# Tuning a minibinder against ribosomal protein uL13

The target is uL13, a protein of the large ribosomal subunit, here from Acidobacteriota. The site is mostly helical, with leucines, methionines and alanines lying among charged residues, chiefly lysine and arginine.

Target sequence: MGTYLAKARRGRVRWRLLDAEGWVLGRLAARASLVLTGKAFPDYTPHVDHREGLIVINAEKVRLTGKKLDEKLYRHYTGYPGGLKETSARRMLETRPERLIREAIEGMLPKTRLGERMAARLKVYAGPTHPHAAQDPEPLSFER

Starting minibinder, 64 residues: GDDEEEREWRKFMARLNIIFFEDFIEEVKEAIEKDPGSEMLNEILSDLEMILQFHINELERVSQ

Folding the sequences together gives this model.
Amino acid sequence: MGTYLAKARRGRVRWRLLDAEGWVLGRLAARASLVLTGKAFPDYTPHVDHREGLIVINAEKVRLTGKKLDEKLYRHYTGYPGGLKETSARRMLETRPERLIREAIEGMLPKTRLGERMAARLKVYAGPTHPHAAQDPEPLSFER
Amino acid sequence: GDDEEEREWRKFMARLNIIFFEDFIEEVKEAIEKDPGSEMLNEILSDLEMILQFHINELERVSQ
Repeated sequence: MGTYLAKARRGRVRWRLLDAEGWVLGRLAARASLVLTGKAFPDYTPHVDHREGLIVINAEKVRLTGKKLDEKLYRHYTGYPGGLKETSARRMLETRPERLIREAIEGMLPKTRLGERMAARLKVYAGPTHPHAAQDPEPLSFER
Repeated sequence: GDDEEEREWRKFMARLNIIFFEDFIEEVKEAIEKDPGSEMLNEILSDLEMILQFHINELERVSQ
């Protein structure tokens, strides 16, 4: 019983729920990558496939900038015309919030076959609802 | 057209990821200064630098 049950639990994706509202994009993406890799949890080991899944809701309500990002963007783009990059980022959030969040998170995952499997366990939704009630996702407790 | 929009999107994402990783690497380097013998932190740093290089290469590729 115990050995069989433990194997069944290890073979299942454990779904978590993350509400993007109020997060700065970079911090959200970093946190989400830690969840997907399993590094956010005390049971993490490098040799184990943790099979963590993540559902992100309210992607459209993520904040693009925070104090640190603004300073880095300013330094990197001192020769950049008239804030064009910031305008493009706001347009992308307005038109494709799910893609923006997904690709920011995917950009932080390992560039290996394992990283591709982690990316496949990411679901992103612009609004406050998602269709995955059957997976009974556990809301994440944030520690910032 | 659509190809130009996709190319601009990929350039934007690559630049954004470069900024994110430079920030994260800076934080890990500060942590290493406080615990210089940590094999875990050094492995994390190595992984982050590899992914940063991936995004730098991606930006170069899509900027041609």

The binder's first helix supplies most of the starting interface. All effects on binding described here come from structure prediction, as do the structures, and none is measured in a laboratory. Each variant makes one substitution in the working design, the best so far, and is compared with it.

## 1. L16V

L16V ranks lower. The binder's Leu16, in the first helix, only grazes the target's Leu25, yet with the shorter valine the model cannot place the binder reliably. So light a contact does not explain the drop. Leucine stays.

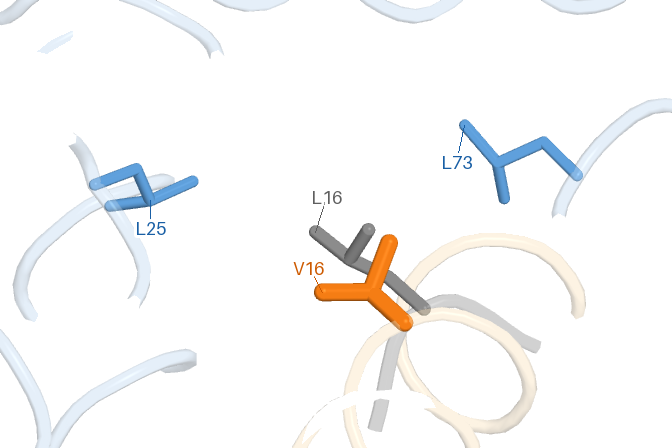
L16V near target Leu25 and Leu73, with the old side chain gray, the new one orange and target residues blue. Only one of the repeated predictions is pictured each time, with dashes for its possible hydrogen bonds; only those that persist from model to model count as bonds in the text.

## 2. W9K

Computed binding falls sharply with W9K. Trp9, in the binder's first helix, rests against the target's Met92, Arg96, Arg99, Leu100 and Glu103, and hydrogen-bonds to that glutamate. The lysine variant's placement is uncertain, probably because it loses the broad ring and brings positive charge toward arginines. Tryptophan is kept.

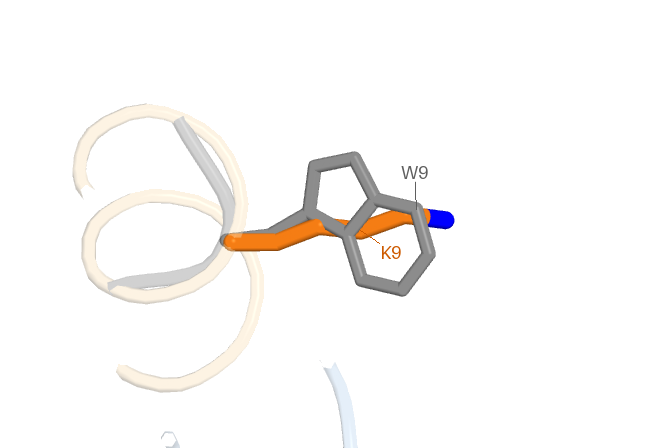
W9K, with the previous binder superimposed on the new pose.

## 3. E6D

E6D is expected to reduce affinity. The binder's Glu6, early in the first helix, forms salt bridges with target Arg96 and Arg99. Aspartate keeps the charge but is one carbon shorter and may not reach as well, though its modelled complex is too uncertain to tell. Glutamate remains.

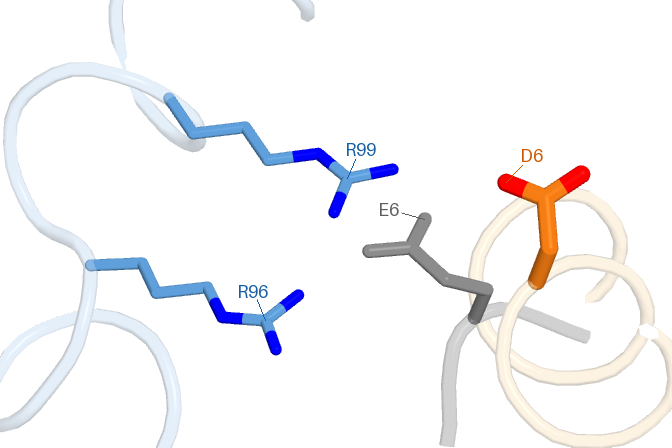
E6D beside target Arg96 and Arg99.

## 4. F54E

F54E ranks about the same. On the binder's second helix, either side chain lies against target Lys111, and glutamate forms no salt bridge despite its opposite charge. Elsewhere, binder Phe12 gains contact with target Leu84 and Leu100, and binder Arg15 hydrogen-bonds to the backbone of target Gly82, without net benefit. The substitution is set aside.

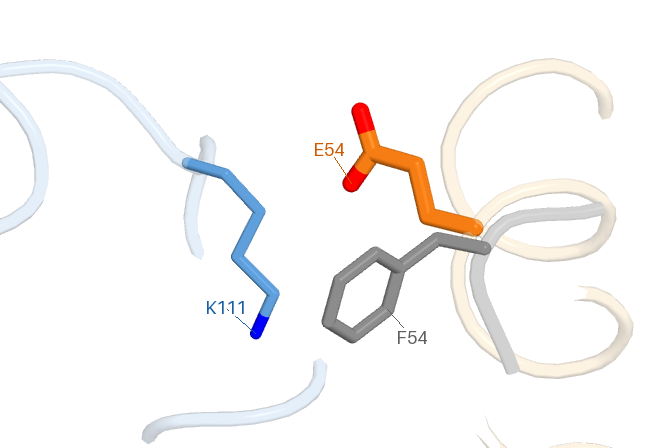
F54E next to target Lys111.

## 5. F12I

With F12I, computed binding goes up greatly. Phe12, in the binder's first helix, touches target Ala89 and Met92, while isoleucine touches Ala89 and Leu93. Binder Glu8, Trp9 and Leu16 gain contacts with target Met92, Leu93 and Leu69, respectively, although binder Glu6 loses its bridge to target Arg96 and binder Asp23 its packing against target Lys72.

The smaller hydrophobic side chain may let the helix settle more snugly. This variant becomes the working design.

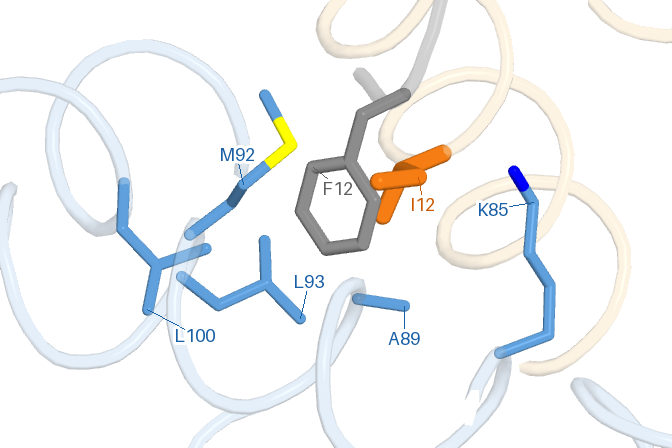
F12I among target Lys85, Ala89, Met92, Leu93 and Leu100.

## 6. M13F

M13F ranks far lower. Met13, on the binder's first helix, fits against target Leu100, Glu103 and Ala104. Phenylalanine yields no dependable binding arrangement, suggesting that a rigid ring cannot follow a surface that flexible methionine can. Methionine stays.

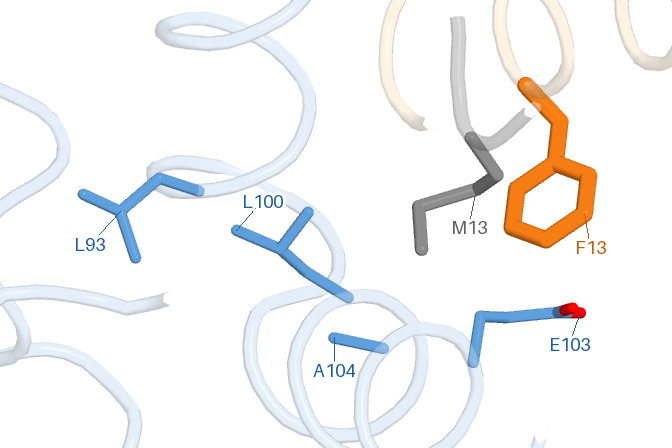
M13F with target Leu93, Leu100, Glu103 and Ala104.

## 7. L16V alongside Ile12

This time L16V leaves computed binding essentially unchanged. The binder's Leu16 now contacts target Leu69 and Leu93, whereas valine only brushes Leu93. The same substitution ranks lower alongside binder Phe12, so its cost appears to depend on its neighbours. Leucine is retained.

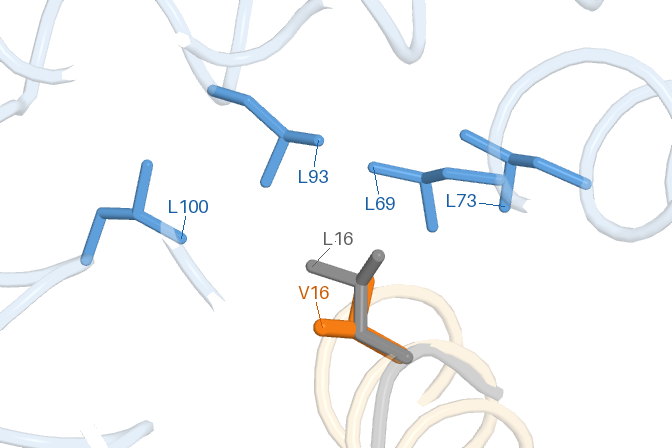
L16V near target Leu69, Leu73, Leu93 and Leu100.

## 8. W9Y

A large loss of affinity is predicted for W9Y. The binder's Trp9 now touches target Leu93 as well as its original partners. Tyrosine is also aromatic and can donate a hydrogen bond, but it leaves the binder's position in doubt. Its smaller ring probably cannot span the same patch, and it is not adopted.

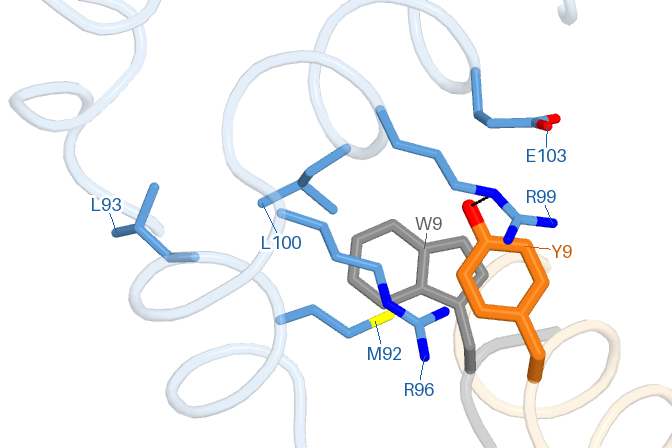
W9Y amid target Met92, Leu93, Arg96, Arg99, Leu100 and Glu103.

## 9. L16F

L16F sends computed binding steeply down. The binder's leucine sits against target Leu69 and Leu93, while phenylalanine gives no trustworthy fit. The surroundings are hydrophobic, but the ring may be too bulky for them. The working design is unchanged.

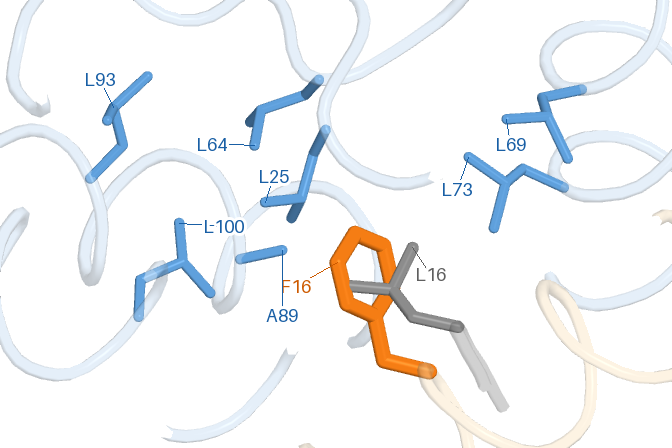
L16F with target residues including Leu25, Leu64, Leu69 and Leu93.

## 10. D23W

D23W ranks much lower. Asp23, on the binder's first helix, forms salt bridges with target Lys68 and Lys72. Tryptophan instead leans on target Arg27, Leu69 and Lys72, and the binder shifts. Its Glu8, Trp9 and Ile12 lose contact with target Met92, Leu93 and Ala89, respectively. The added bulk seems a poor trade for charge pairing and the original fit, so aspartate stays.

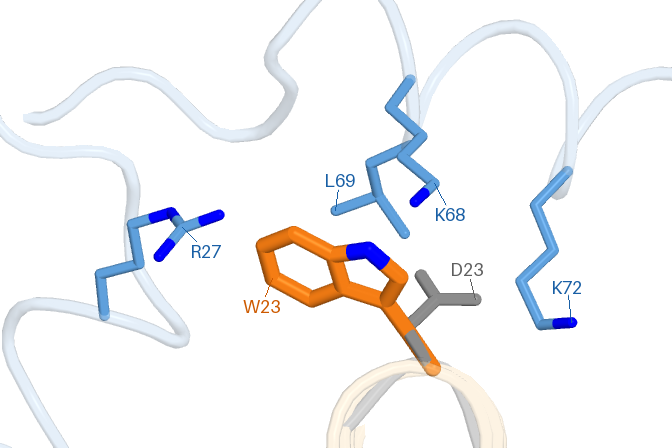
D23W by target Arg27, Lys68, Leu69 and Lys72, with the previous binder superimposed on the new pose.

## 11. W9N

W9N is expected to reduce affinity greatly. Small, polar asparagine offers little to replace the ring that reaches from target Met92 to Glu103, and the predicted complex is unreliable. As with lysine and tyrosine, the likely problem is losing tryptophan's size and shape. The binder keeps Trp9.

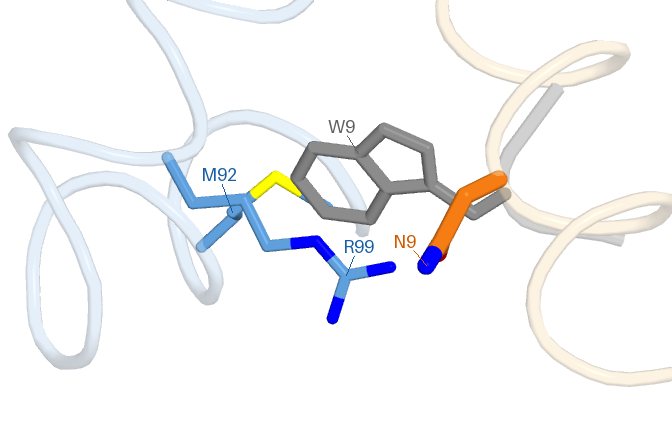
W9N near target Met92 and Arg99, with the previous binder superimposed on the new pose.

## 12. M13H

Computed binding drops heavily with M13H. Methionine's contacts with target Leu100, Glu103 and Ala104 give way to an uncertain placement. Polar histidine and nonpolar phenylalanine fare similarly, which points to their rigid rings as the shared difficulty. Methionine is kept.

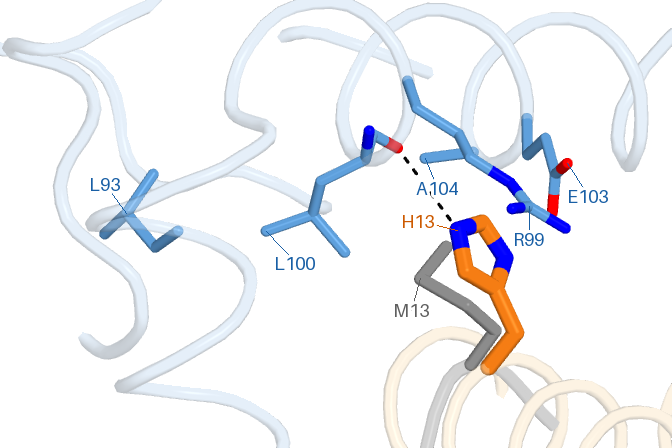
M13H among target Leu93, Arg99, Leu100, Glu103 and Ala104.

## 13. R15M

R15M ranks higher. Arg15, in the binder's first helix, touches target His76, and methionine reaches both His76 and Lys72. Further away, binder Phe24 meets target Leu34, binder Met40 meets target Lys39, and binder Glu27 forms a salt bridge with target Arg31. Binder Ile19 loses contact with target Leu73.

Removing a positive charge near a lysine, while keeping a long side chain, plausibly helps. The substitution is carried forward.

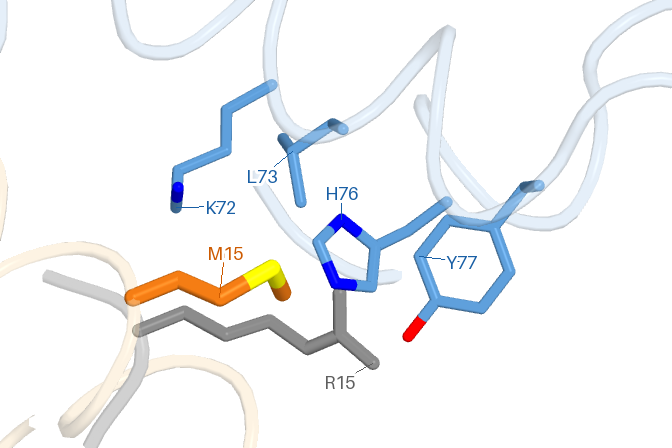
R15M beside target Lys72, Leu73, His76 and Tyr77.

## 14. L16I

Predicted affinity falls a long way with L16I. Leucine contacts target Leu69, whereas isoleucine contacts target Leu93. Binder Phe24, Glu27 and Met40 also lose their respective links to target Leu34, Arg31 and Tyr44.

A local change of shape may thus disturb distant contacts. Branching next to the backbone is an incomplete explanation, since valine shares it and is tolerated in variant 7. Leucine remains.

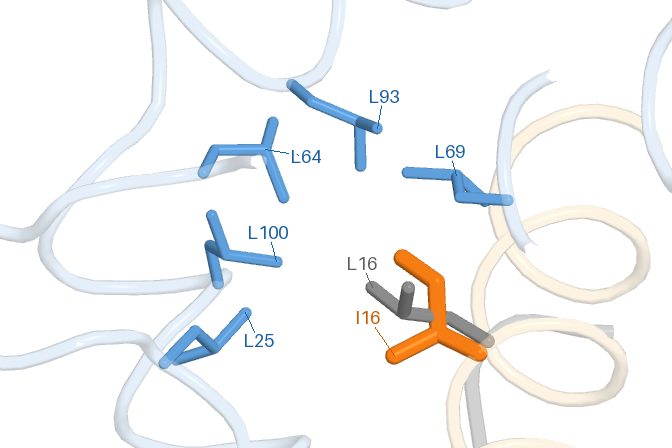
L16I among target Leu25, Leu64, Leu69, Leu93 and Leu100.

## 15. F54Y

F54Y makes no appreciable difference to computed binding. Tyrosine lies against target Lys111 just as phenylalanine and glutamate do, suggesting that this contact is undemanding about chemistry. The binder keeps Phe54.

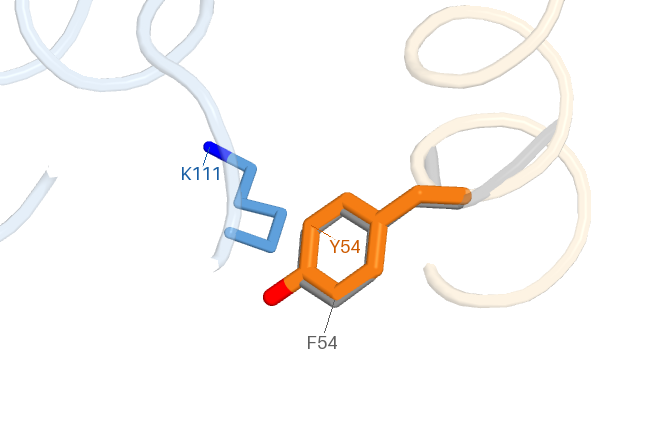
F54Y next to target Lys111.

## 16. F21V

F21V is expected to enhance affinity. Phe21, on the binder's first helix, touches target Gly107 and Met108, while valine touches only Met108. Binder Ile51 gains contact with target Leu109, although binder Phe20 loses target Met108 and binder Glu27 loses a salt bridge to target Arg27. Trimming the ring may give the second helix room to approach. Valine joins the working design.

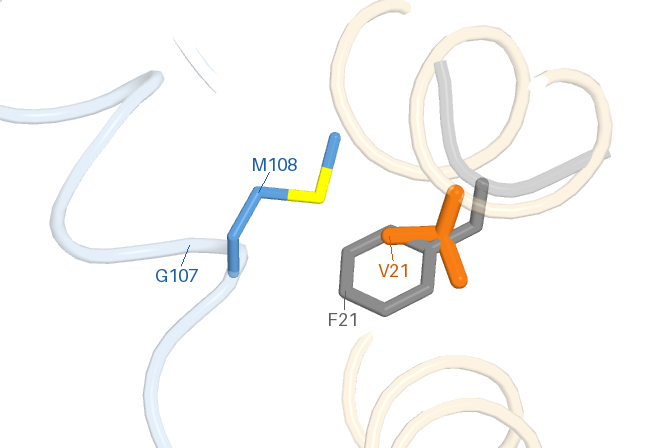
F21V beside target Gly107 and Met108.

## What this target wants from a binder

The best design combines F12I, R15M and F21V. It ranks far higher than the start, and its interface is predicted with confidence.

Final sequence: GDDEEEREWRKIMAMLNIIFVEDFIEEVKEAIEKDPGSEMLNEILSDLEMILQFHINELERVSQ

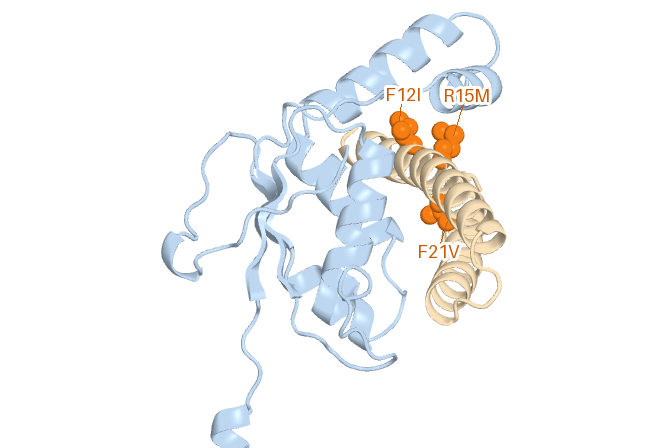
The final complex, with the target pale blue, the binder pale orange and the side chains changed from the start as orange spheres.

The predictions favor a hydrophobic face on the binder's first helix, with broad tryptophan at 9, flexible methionine at 13 and leucine at 16. They prefer compact isoleucine at 12 and valine at 21 to phenylalanine, and neutral methionine at 15 to arginine.

Around that face, they favor acidic side chains that reach the target's positive charges: binder Glu6 pairs with target Arg99, and binder Asp23 with target Lys68. The second helix adds contacts with target loops around Lys39, Tyr44 and Leu109, and its position 54 accepts every side chain tried.

The changes to avoid in the binder, by these predictions, are replacing Trp9, shortening Glu6, using isoleucine at 16, and putting rings at 13, 16 or 23.